# Fitting a helical minibinder to shikimate kinase

The target is a bacterial shikimate kinase: MRKPLLLVLVGLPGSGKTTVGRQLARRLAIPFVDSDHAIENRLGCSVREYFEREGEARFRDIESEVLDDLSQHHTGVLSTGGGSVLRPENRQRLRERGRVFYLRSSPEEVFRRLRYDQNRPLLQVADPMARLRDLFESRDPVYREAAHYVIETNRPSVSTLVNMIMRQLEQMGELPSSHKTQATQSMNARP

The starting binder has 63 residues: MLSLEEEFYRRLERIYRRNRGKSKEAFVDEAFRWFGRIADLFGDDFFEALSAFFRLLERFLRQ

Predicted starting complex, target first:
Amino acid sequence: MRKPLLLVLVGLPGSGKTTVGRQLARRLAIPFVDSDHAIENRLGCSVREYFEREGEARFRDIESEVLDDLSQHHTGVLSTGGGSVLRPENRQRLRERGRVFYLRSSPEEVFRRLRYDQNRPLLQVADPMARLRDLFESRDPVYREAAHYVIETNRPSVSTLVNMIMRQLEQMGELPSSHKTQATQSMNARP
Amino acid sequence: MLSLEEEFYRRLERIYRRNRGKSKEAFVDEAFRWFGRIADLFGDDFFEALSAFFRLLERFLRQ
Repeated sequence: MRKPLLLVLVGLPGSGKTTVGRQLARRLAIPFVDSDHAIENRLGCSVREYFEREGEARFRDIESEVLDDLSQHHTGVLSTGGGSVLRPENRQRLRERGRVFYLRSSPEEVFRRLRYDQNRPLLQVADPMARLRDLFESRDPVYREAAHYVIETNRPSVSTLVNMIMRQLEQMGELPSSHKTQATQSMNARP
Repeated sequence: MLSLEEEFYRRLERIYRRNRGKSKEAFVDEAFRWFGRIADLFGDDFFEALSAFFRLLERFLRQ
């Protein structure tokens, strides 16, 4: 008997996980949950407020508990906070219980969106592009380990990203039957 | 409740004070380590956060 569908989006902040996830859930007519919202509901305050007040370790404990609960009981699309996969047990649970898509953003594209002026004083002390790249690159192996599929997010529309995910699901026979006729476009098959 | 920029200013001011008498690179290094720890807490507002972080870093570096 096939398990109910759990679709998990992971990736760096700014990769579009929540926006893509919400539209994907709408297109598939399945529920959407943002794990940071679920954490905030449990905490009664914002995740940033809790993190600042109680510290990282306590926040990560709550985050792990919420992810364990969501991955066991939620069917639909789950968008995750950027640090959700830092703990190995979270990666393992998400991979075992769902299908995990890594929305991989380019640090170069993020930096361009910032419109950073190259005449700025920070360039005299540090290379901010290199530091941003280092931050992103330290996360990339962890997201890849968590993910079944990697979706490159270089400037495509939200609709295009959703179509790419739906093509992967169709290729694997994972689409709910009500949407199979709308996802008939040829897909690039990659293992 | 503090705005994002006020929140970041307070934290960067503490980092700046911890690095008094050290190189500007030491301040920037600790600031990026701190931002890296909290970057994962942002979602749709990540670009706003990153922009504020860079503006405030430069403000401290001009002192």

The binder lays its second and third helices across a site made of helices and loops. On the target, Arg48, Phe51 and Phe59 form one side, Pro13 and Gly14 sit in a nearby loop, and a largely hydrophobic stretch runs from Val110 to Pro128. The binder's first helix adds salt bridges to the target's Arg48 and Glu52.

Every structure and binding outcome here is computed by a model, and none is measured. Each step edits the incumbent, the best design so far, and is compared with it.

## The hydrophobic faces of helices two and three

What happens with alanine in place of Glu25, valine in place of Leu41 and phenylalanine in place of Leu50? Glu25 rests on the target's Val125, Leu41 on its Arg48, Phe51 and Phe59, and Leu50 on its Leu114.

The design is predicted to bind worse, so the incumbent stays. Ala25 all but loses Val125, yet Val41 keeps the old partners and adds the target's Val47, while Phe50 adds its Leu132. The binder's Glu58 also loses a hydrogen bond to the target's Tyr116. The extra neighbours may come with a poorer fit, though no single edit can be blamed.

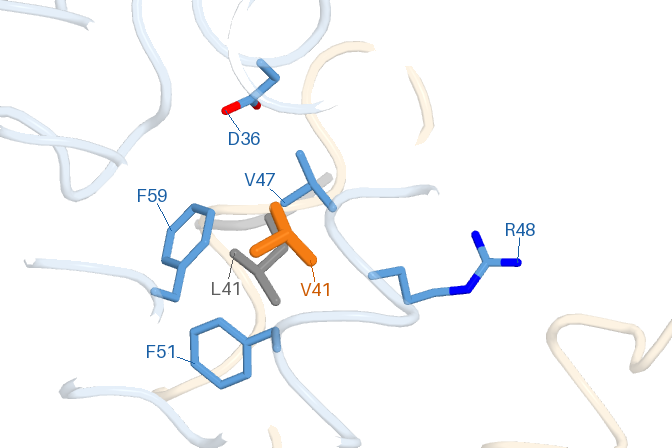
Valine in place of the binder's Leu41 near the target's Val47, Arg48, Phe51 and Phe59, with the old side chain gray, the new one orange and target residues blue. Only one of the repeated predictions is pictured each time, with dashes for its possible hydrogen bonds; the text follows the consensus of the predictions, so the two can differ.

How does the binder fare with glutamine in place of Glu7, leucine in place of Phe47 and alanine in place of Phe54? Glu7 pairs with the target's Arg48. Phe47 touches the target's Gly14, Val110 and Arg113, and Phe54 lies among its Phe111, Leu114, Tyr116, Leu122 and Pro128.

These edits are expected to hurt. The salt bridge goes, Leu47 holds only Arg113, and Ala54 reaches only the target's Leu123. A methyl group cannot fill the space of a ring, so the emptied hydrophobic pocket is a likely cause.

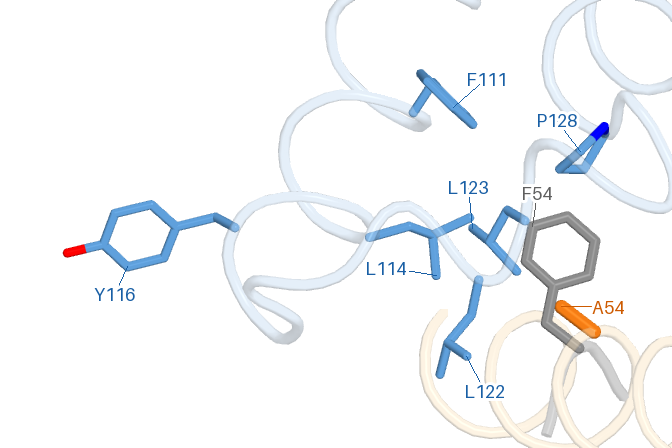
Alanine in place of the binder's Phe54, among the target's Phe111, Leu114, Tyr116, Leu122, Leu123 and Pro128.

What about glutamate in place of Arg17 and alanine in place of Val28? Arg17 has no lasting contact with the target, while Val28 lies against the target's Leu122 and Val125.

Predicted binding is essentially unchanged, and neither edit is kept. Glu17 stays clear of the interface, and Ala28 settles against the target's Ala126. The binder's Leu57 and Glu58 pick up the target's Leu123, which may offset the lost packing.

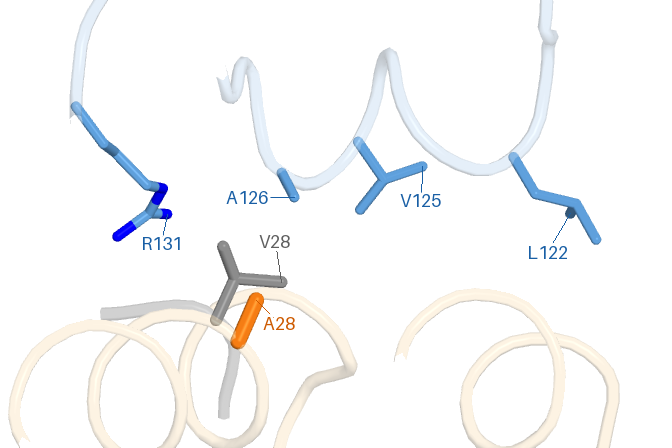
Alanine in place of the binder's Val28, near the target's Leu122, Val125 and Ala126.

And threonine in place of that same Val28, with glutamine in place of Phe42, whose ring lies against the target's Arg48?

This pair is predicted to bind worse. Thr28 shifts to the target's Ala126 and Arg131, and Gln42 only grazes Arg48. A flat aromatic ring suits both the long side chain and the charged tip of arginine, so losing it may matter, although the new hydroxyl at 28 could share the blame.

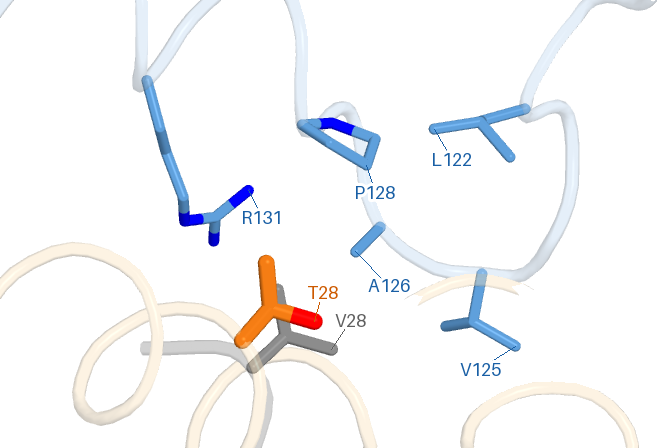
Threonine in place of the binder's Val28, near the target's Val125, Ala126 and Arg131.

## Around the target's Arg48 and Leu114

What comes of phenylalanine in place of Leu4, lysine in place of Glu7 and tyrosine in place of Phe42? All three original residues face the target's Arg48: Leu4 brushes it, Glu7 forms a salt bridge and Phe42 packs against it.

The model expects no real difference, and the incumbent stands. Phe4 finds no stable partner. Lys7 pairs with the target's Glu52, while the binder's Arg11 loses its own bridge to that residue. Tyr42 keeps the packing on Arg48 and adds a hydrogen bond involving the backbone, suggesting that either six-membered ring can serve.

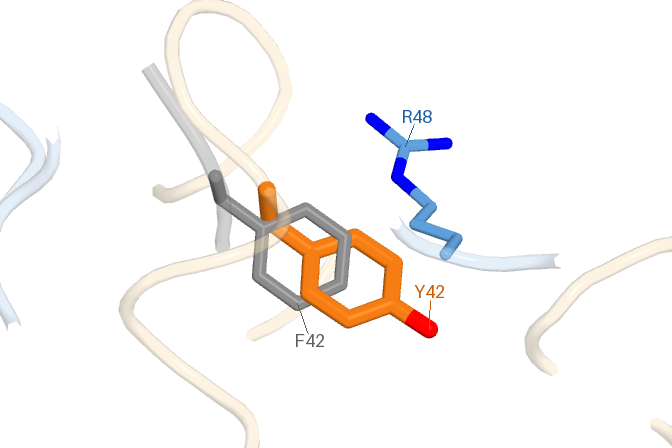
Tyrosine in place of the binder's Phe42, beside the target's Arg48.

How does the interface respond to lysine in place of Arg14, tyrosine in place of Leu50 and alanine in place of Ser51? Arg14 has no regular partner, Leu50 sits on the target's Leu114, and Ser51 just skims that leucine.

The combination is expected to hurt. Lys14 and Ala51 make no lasting contact. Tyr50 touches the target's Leu114 and Leu132, as phenylalanine did, while the binder's Phe54 loses the target's Phe111. Both designs with a ring at 50 fall behind, which hints at crowding, though each carries other edits.

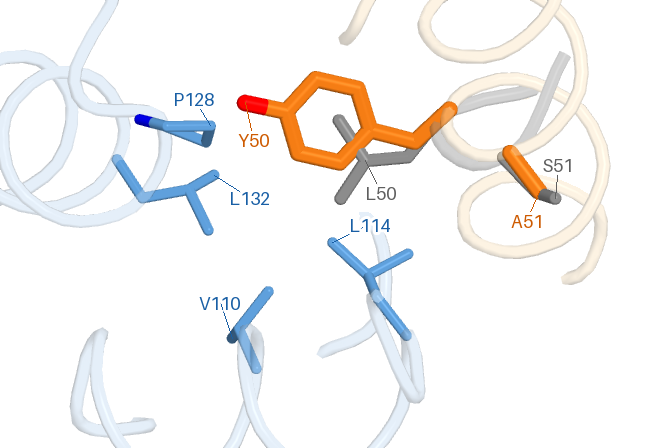
Tyrosine in place of the binder's Leu50 and alanine in place of its Ser51, near the target's Leu114 and Leu132.

What follows from phenylalanine in place of Leu4, isoleucine in place of Leu41 and lysine in place of Arg62? Leu4 skims the target's Arg48, Leu41 sits among its Arg48, Phe51 and Phe59, and Arg62 touches its Pro121.

Again the design is predicted to bind worse. Phe4 now packs against Arg48, but Lys62 nearly lets go of Pro121, and Ile41 trades Phe59 for the target's Val47. Isoleucine and valine both branch close to the backbone, so leucine's shape may suit this hollow better.

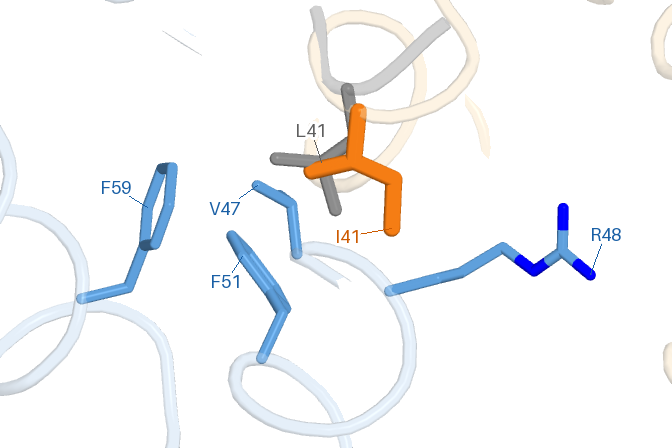
Isoleucine in place of the binder's Leu41, among the target's Val47, Arg48, Phe51 and Phe59.

## From the target's Arg113 to its Arg139

What happens with tryptophan in place of Phe32 and isoleucine in place of Phe47? Phe32 leans on the target's Arg131, and Phe47 on its Gly14, Val110 and Arg113.

This design is predicted to bind better and becomes the incumbent. Trp32 stays on Arg131, and Ile47 keeps only Arg113. Elsewhere, the binder's Asp40 gains a hydrogen bond to the backbone of the target's Gly83, though that bond also appears in designs that fell behind. The broader tryptophan ring may cover the arginine better, but the two edits cannot be separated.

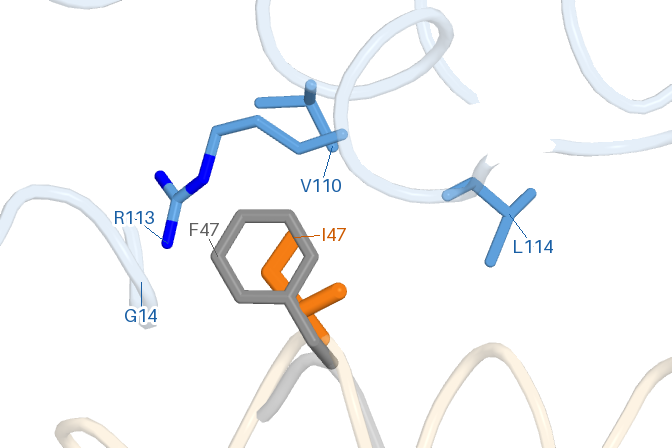
Isoleucine in place of the binder's Phe47, near the target's Gly14, Val110 and Arg113.

What about histidine in place of Glu25, leucine in place of Gly36 and methionine in place of Glu58? In the new incumbent, Glu25 only brushes the target's Val125, and Gly36 its Arg139. Glu58 lies against the target's Leu122 and Arg120, forming a salt bridge with the latter.

The edits are expected to help, and all three carry forward. His25 packs against Val125, Leu36 reaches the target's Leu135, and Met58 spreads over its Tyr116, Asp117, Leu122 and Leu123. The binder's Ser51 also hydrogen bonds to the backbone of the target's Arg115. Added hydrophobic packing plausibly outweighs the lost salt bridge, and leucine supports a helix better than glycine does.

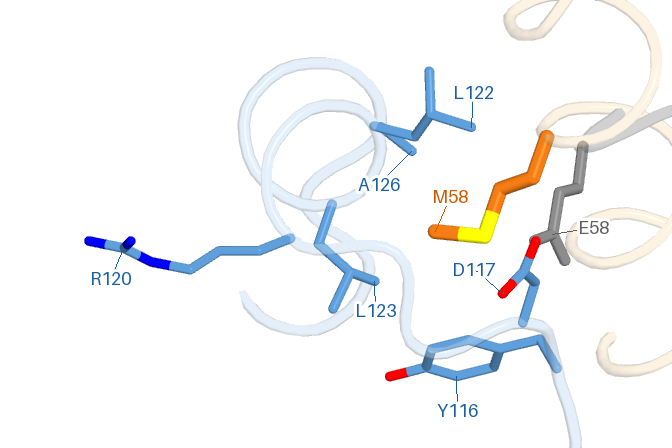
Methionine in place of the binder's Glu58, near the target's Tyr116, Asp117, Arg120, Leu122 and Leu123.

How does it go with isoleucine in place of Leu4 and methionine in place of Ala39? Leu4 now has no regular partner, and Ala39 makes only glancing contact with the target's Pro13.

The result is predicted to bind better and takes over as incumbent. Ile4 remains off the interface, while Met39 extends to the target's Leu135. That long, flexible side chain is the likelier contributor, even though the binder's Gly43 and Asp44 lose hydrogen bonds to the target's Gly14 and Thr19.

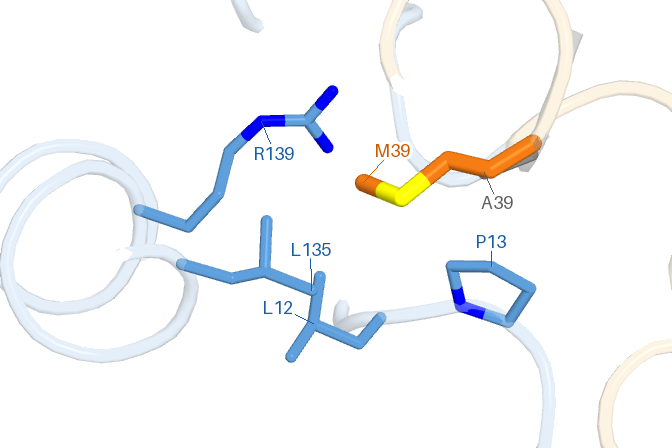
Methionine in place of the binder's Ala39, near the target's Pro13, Leu135 and Arg139.

## The target's Arg48 and Val125

What comes of histidine in place of Phe42, which lies on the target's Arg48, and phenylalanine in place of Leu57, which touches its Ala126?

The pair is expected to hurt and is dropped. His42 hydrogen bonds to Arg48 but no longer packs against it, and Phe57 finds no new partner. The binder's Leu41 also loses Arg48, and its Leu61 loses the target's Val125. As with glutamine, a more polar side chain at 42 seems a poor substitute for the phenyl ring.

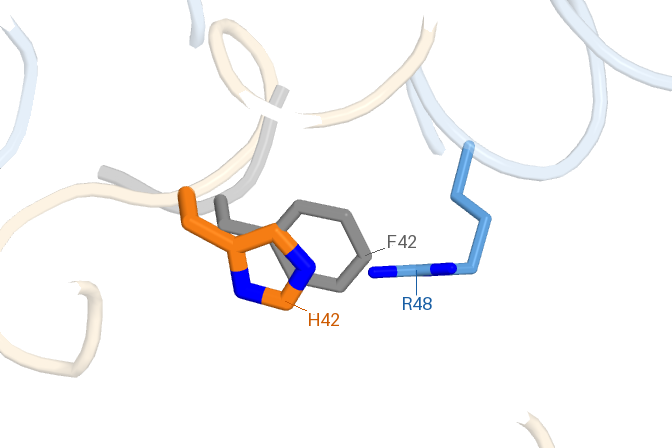
Histidine in place of the binder's Phe42, beside the target's Arg48.

And aspartate in place of Glu7, with asparagine in place of His25? Glu7 bridges to the target's Arg48, and His25 rests on its Val125.

Predicted binding holds about level, so the incumbent remains. The shorter Asp7 loses the salt bridge, and Asn25 hardly reaches Val125. Both contacts appear dispensable, perhaps because they lie at the edge of the site.

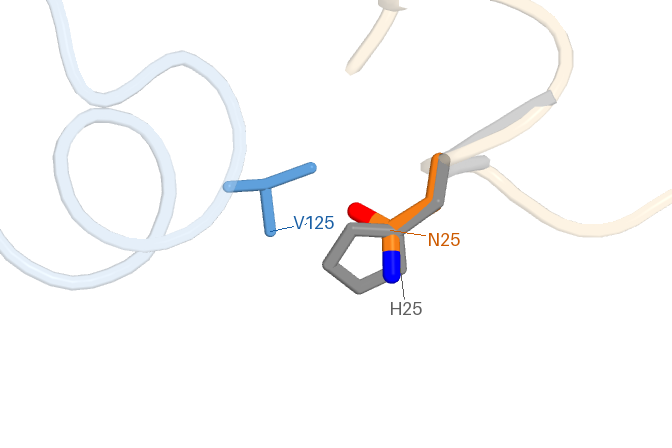
Asparagine in place of the binder's His25, beside the target's Val125.

## Along the third helix

What happens with alanine in place of Phe42 and leucine in place of Phe46? Phe42 covers the target's Arg48, and Phe46 lies over its Pro13 and Gly14.

This design is predicted to bind far worse. Ala42 scarcely meets Arg48, and Leu46 keeps Pro13 but loses Gly14. Glycine leaves the backbone exposed, a surface that a flat ring can cover well. Removing both rings probably strips away important packing, though their shares are unknown.

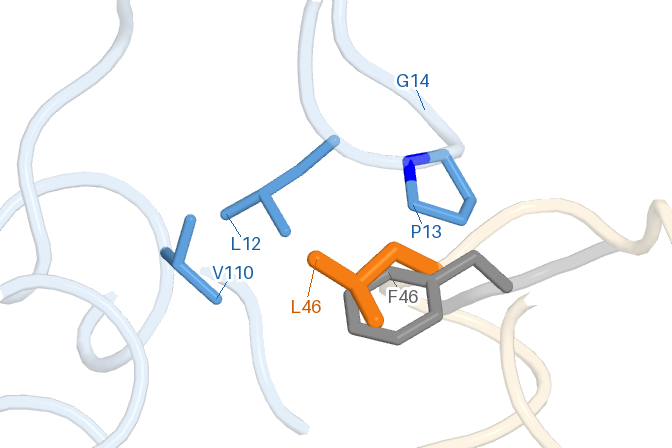
Leucine in place of the binder's Phe46, near the target's Pro13 and Gly14.

How about isoleucine in place of Met39, which touches the target's Leu135, and histidine in place of Ile47, which touches its Arg113?

The edits are expected to make little difference and are not kept. Ile39 only skims the target's Pro13, Leu135 and Arg139. His47 packs against the target's Gly14 and Arg113 and hydrogen bonds to that arginine. A gain at one position may cancel a loss at the other, or both may simply be tolerant.

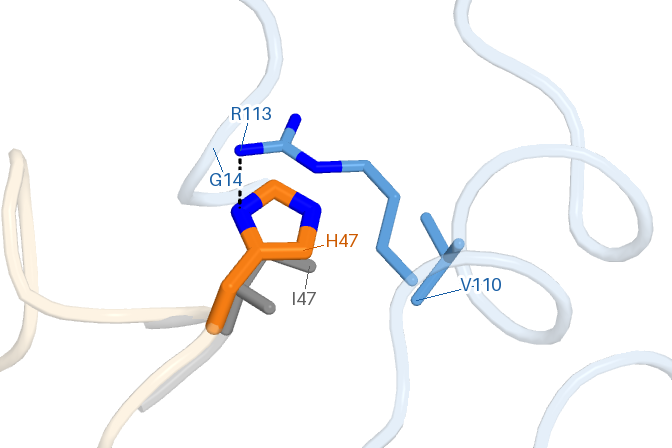
Histidine in place of the binder's Ile47, near the target's Gly14, Val110 and Arg113.

What follows from valine in place of Phe54 and arginine in place of Met58? Phe54 now sits among the target's Leu114, Tyr116, Ala126 and Pro128, and Met58 lies on its Leu122 and Leu123.

The pair is expected to hurt badly. Val54 holds only Pro128. Arg58 keeps Leu123 and hydrogen bonds to the backbone of the target's Asp117, but loses Leu122. The binder's Ser51 and Arg55 also give up contacts with the target's Arg115 and Tyr116. As with alanine, a small residue at 54 probably leaves the pocket underfilled, and a charge beside leucines may add to the cost.

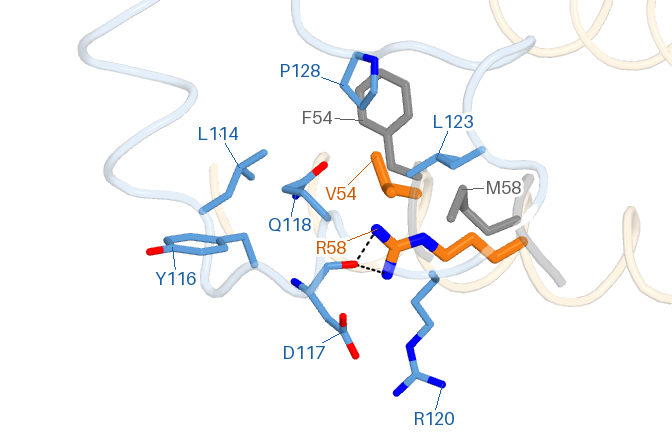
Valine in place of the binder's Phe54 and arginine in place of its Met58, near the target's Leu114, Tyr116, Asp117, Leu123 and Pro128.

## The whole interface

The best design carries Ile4, His25, Trp32, Leu36, Met39, Ile47 and Met58. It is predicted to bind far better than the start, with a confidently modelled interface.

Its sequence is: MLSIEEEFYRRLERIYRRNRGKSKHAFVDEAWRWFLRIMDLFGDDFIEALSAFFRLLMRFLRQ

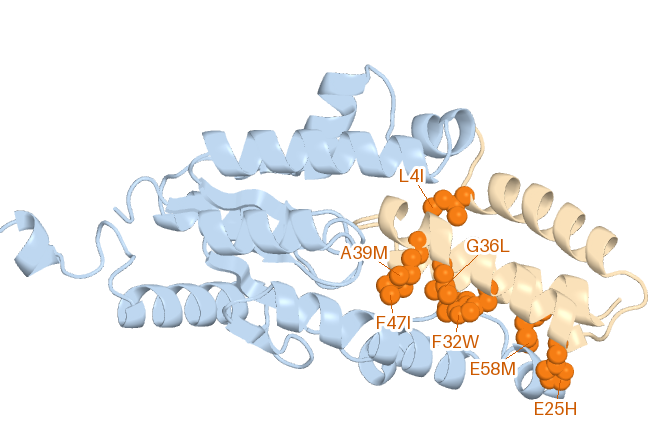
The final complex, with the target pale blue, the binder pale orange and side chains that differ from the start as orange spheres.

Because edits came in groups, the preference at any one position is an inference. The predictions favor large aromatic side chains at three binder positions: Phe54 in the pocket by the target's Leu114, Tyr116 and Pro128, Phe46 over its Pro13 and Gly14, and phenylalanine or tyrosine at 42 against its Arg48. They also favor leucine at 41 and 50, tryptophan at 32 against the target's Arg131, and methionine at 58 on its Leu122 and Leu123. Nonpolar side chains at 36 and 39, near the target's Leu135, accompany predicted gains.

The binder's Asp40 stays unedited throughout, and in the final model it pairs with the target's Arg60 and Arg139. Positions 7, 25 and 47 look more forgiving. The predictions argue against shrinking the rings at 42, 46 and 54, putting glutamine or histidine at 42, branching close to the backbone at 41, or placing a ring at 50 or an arginine at 58.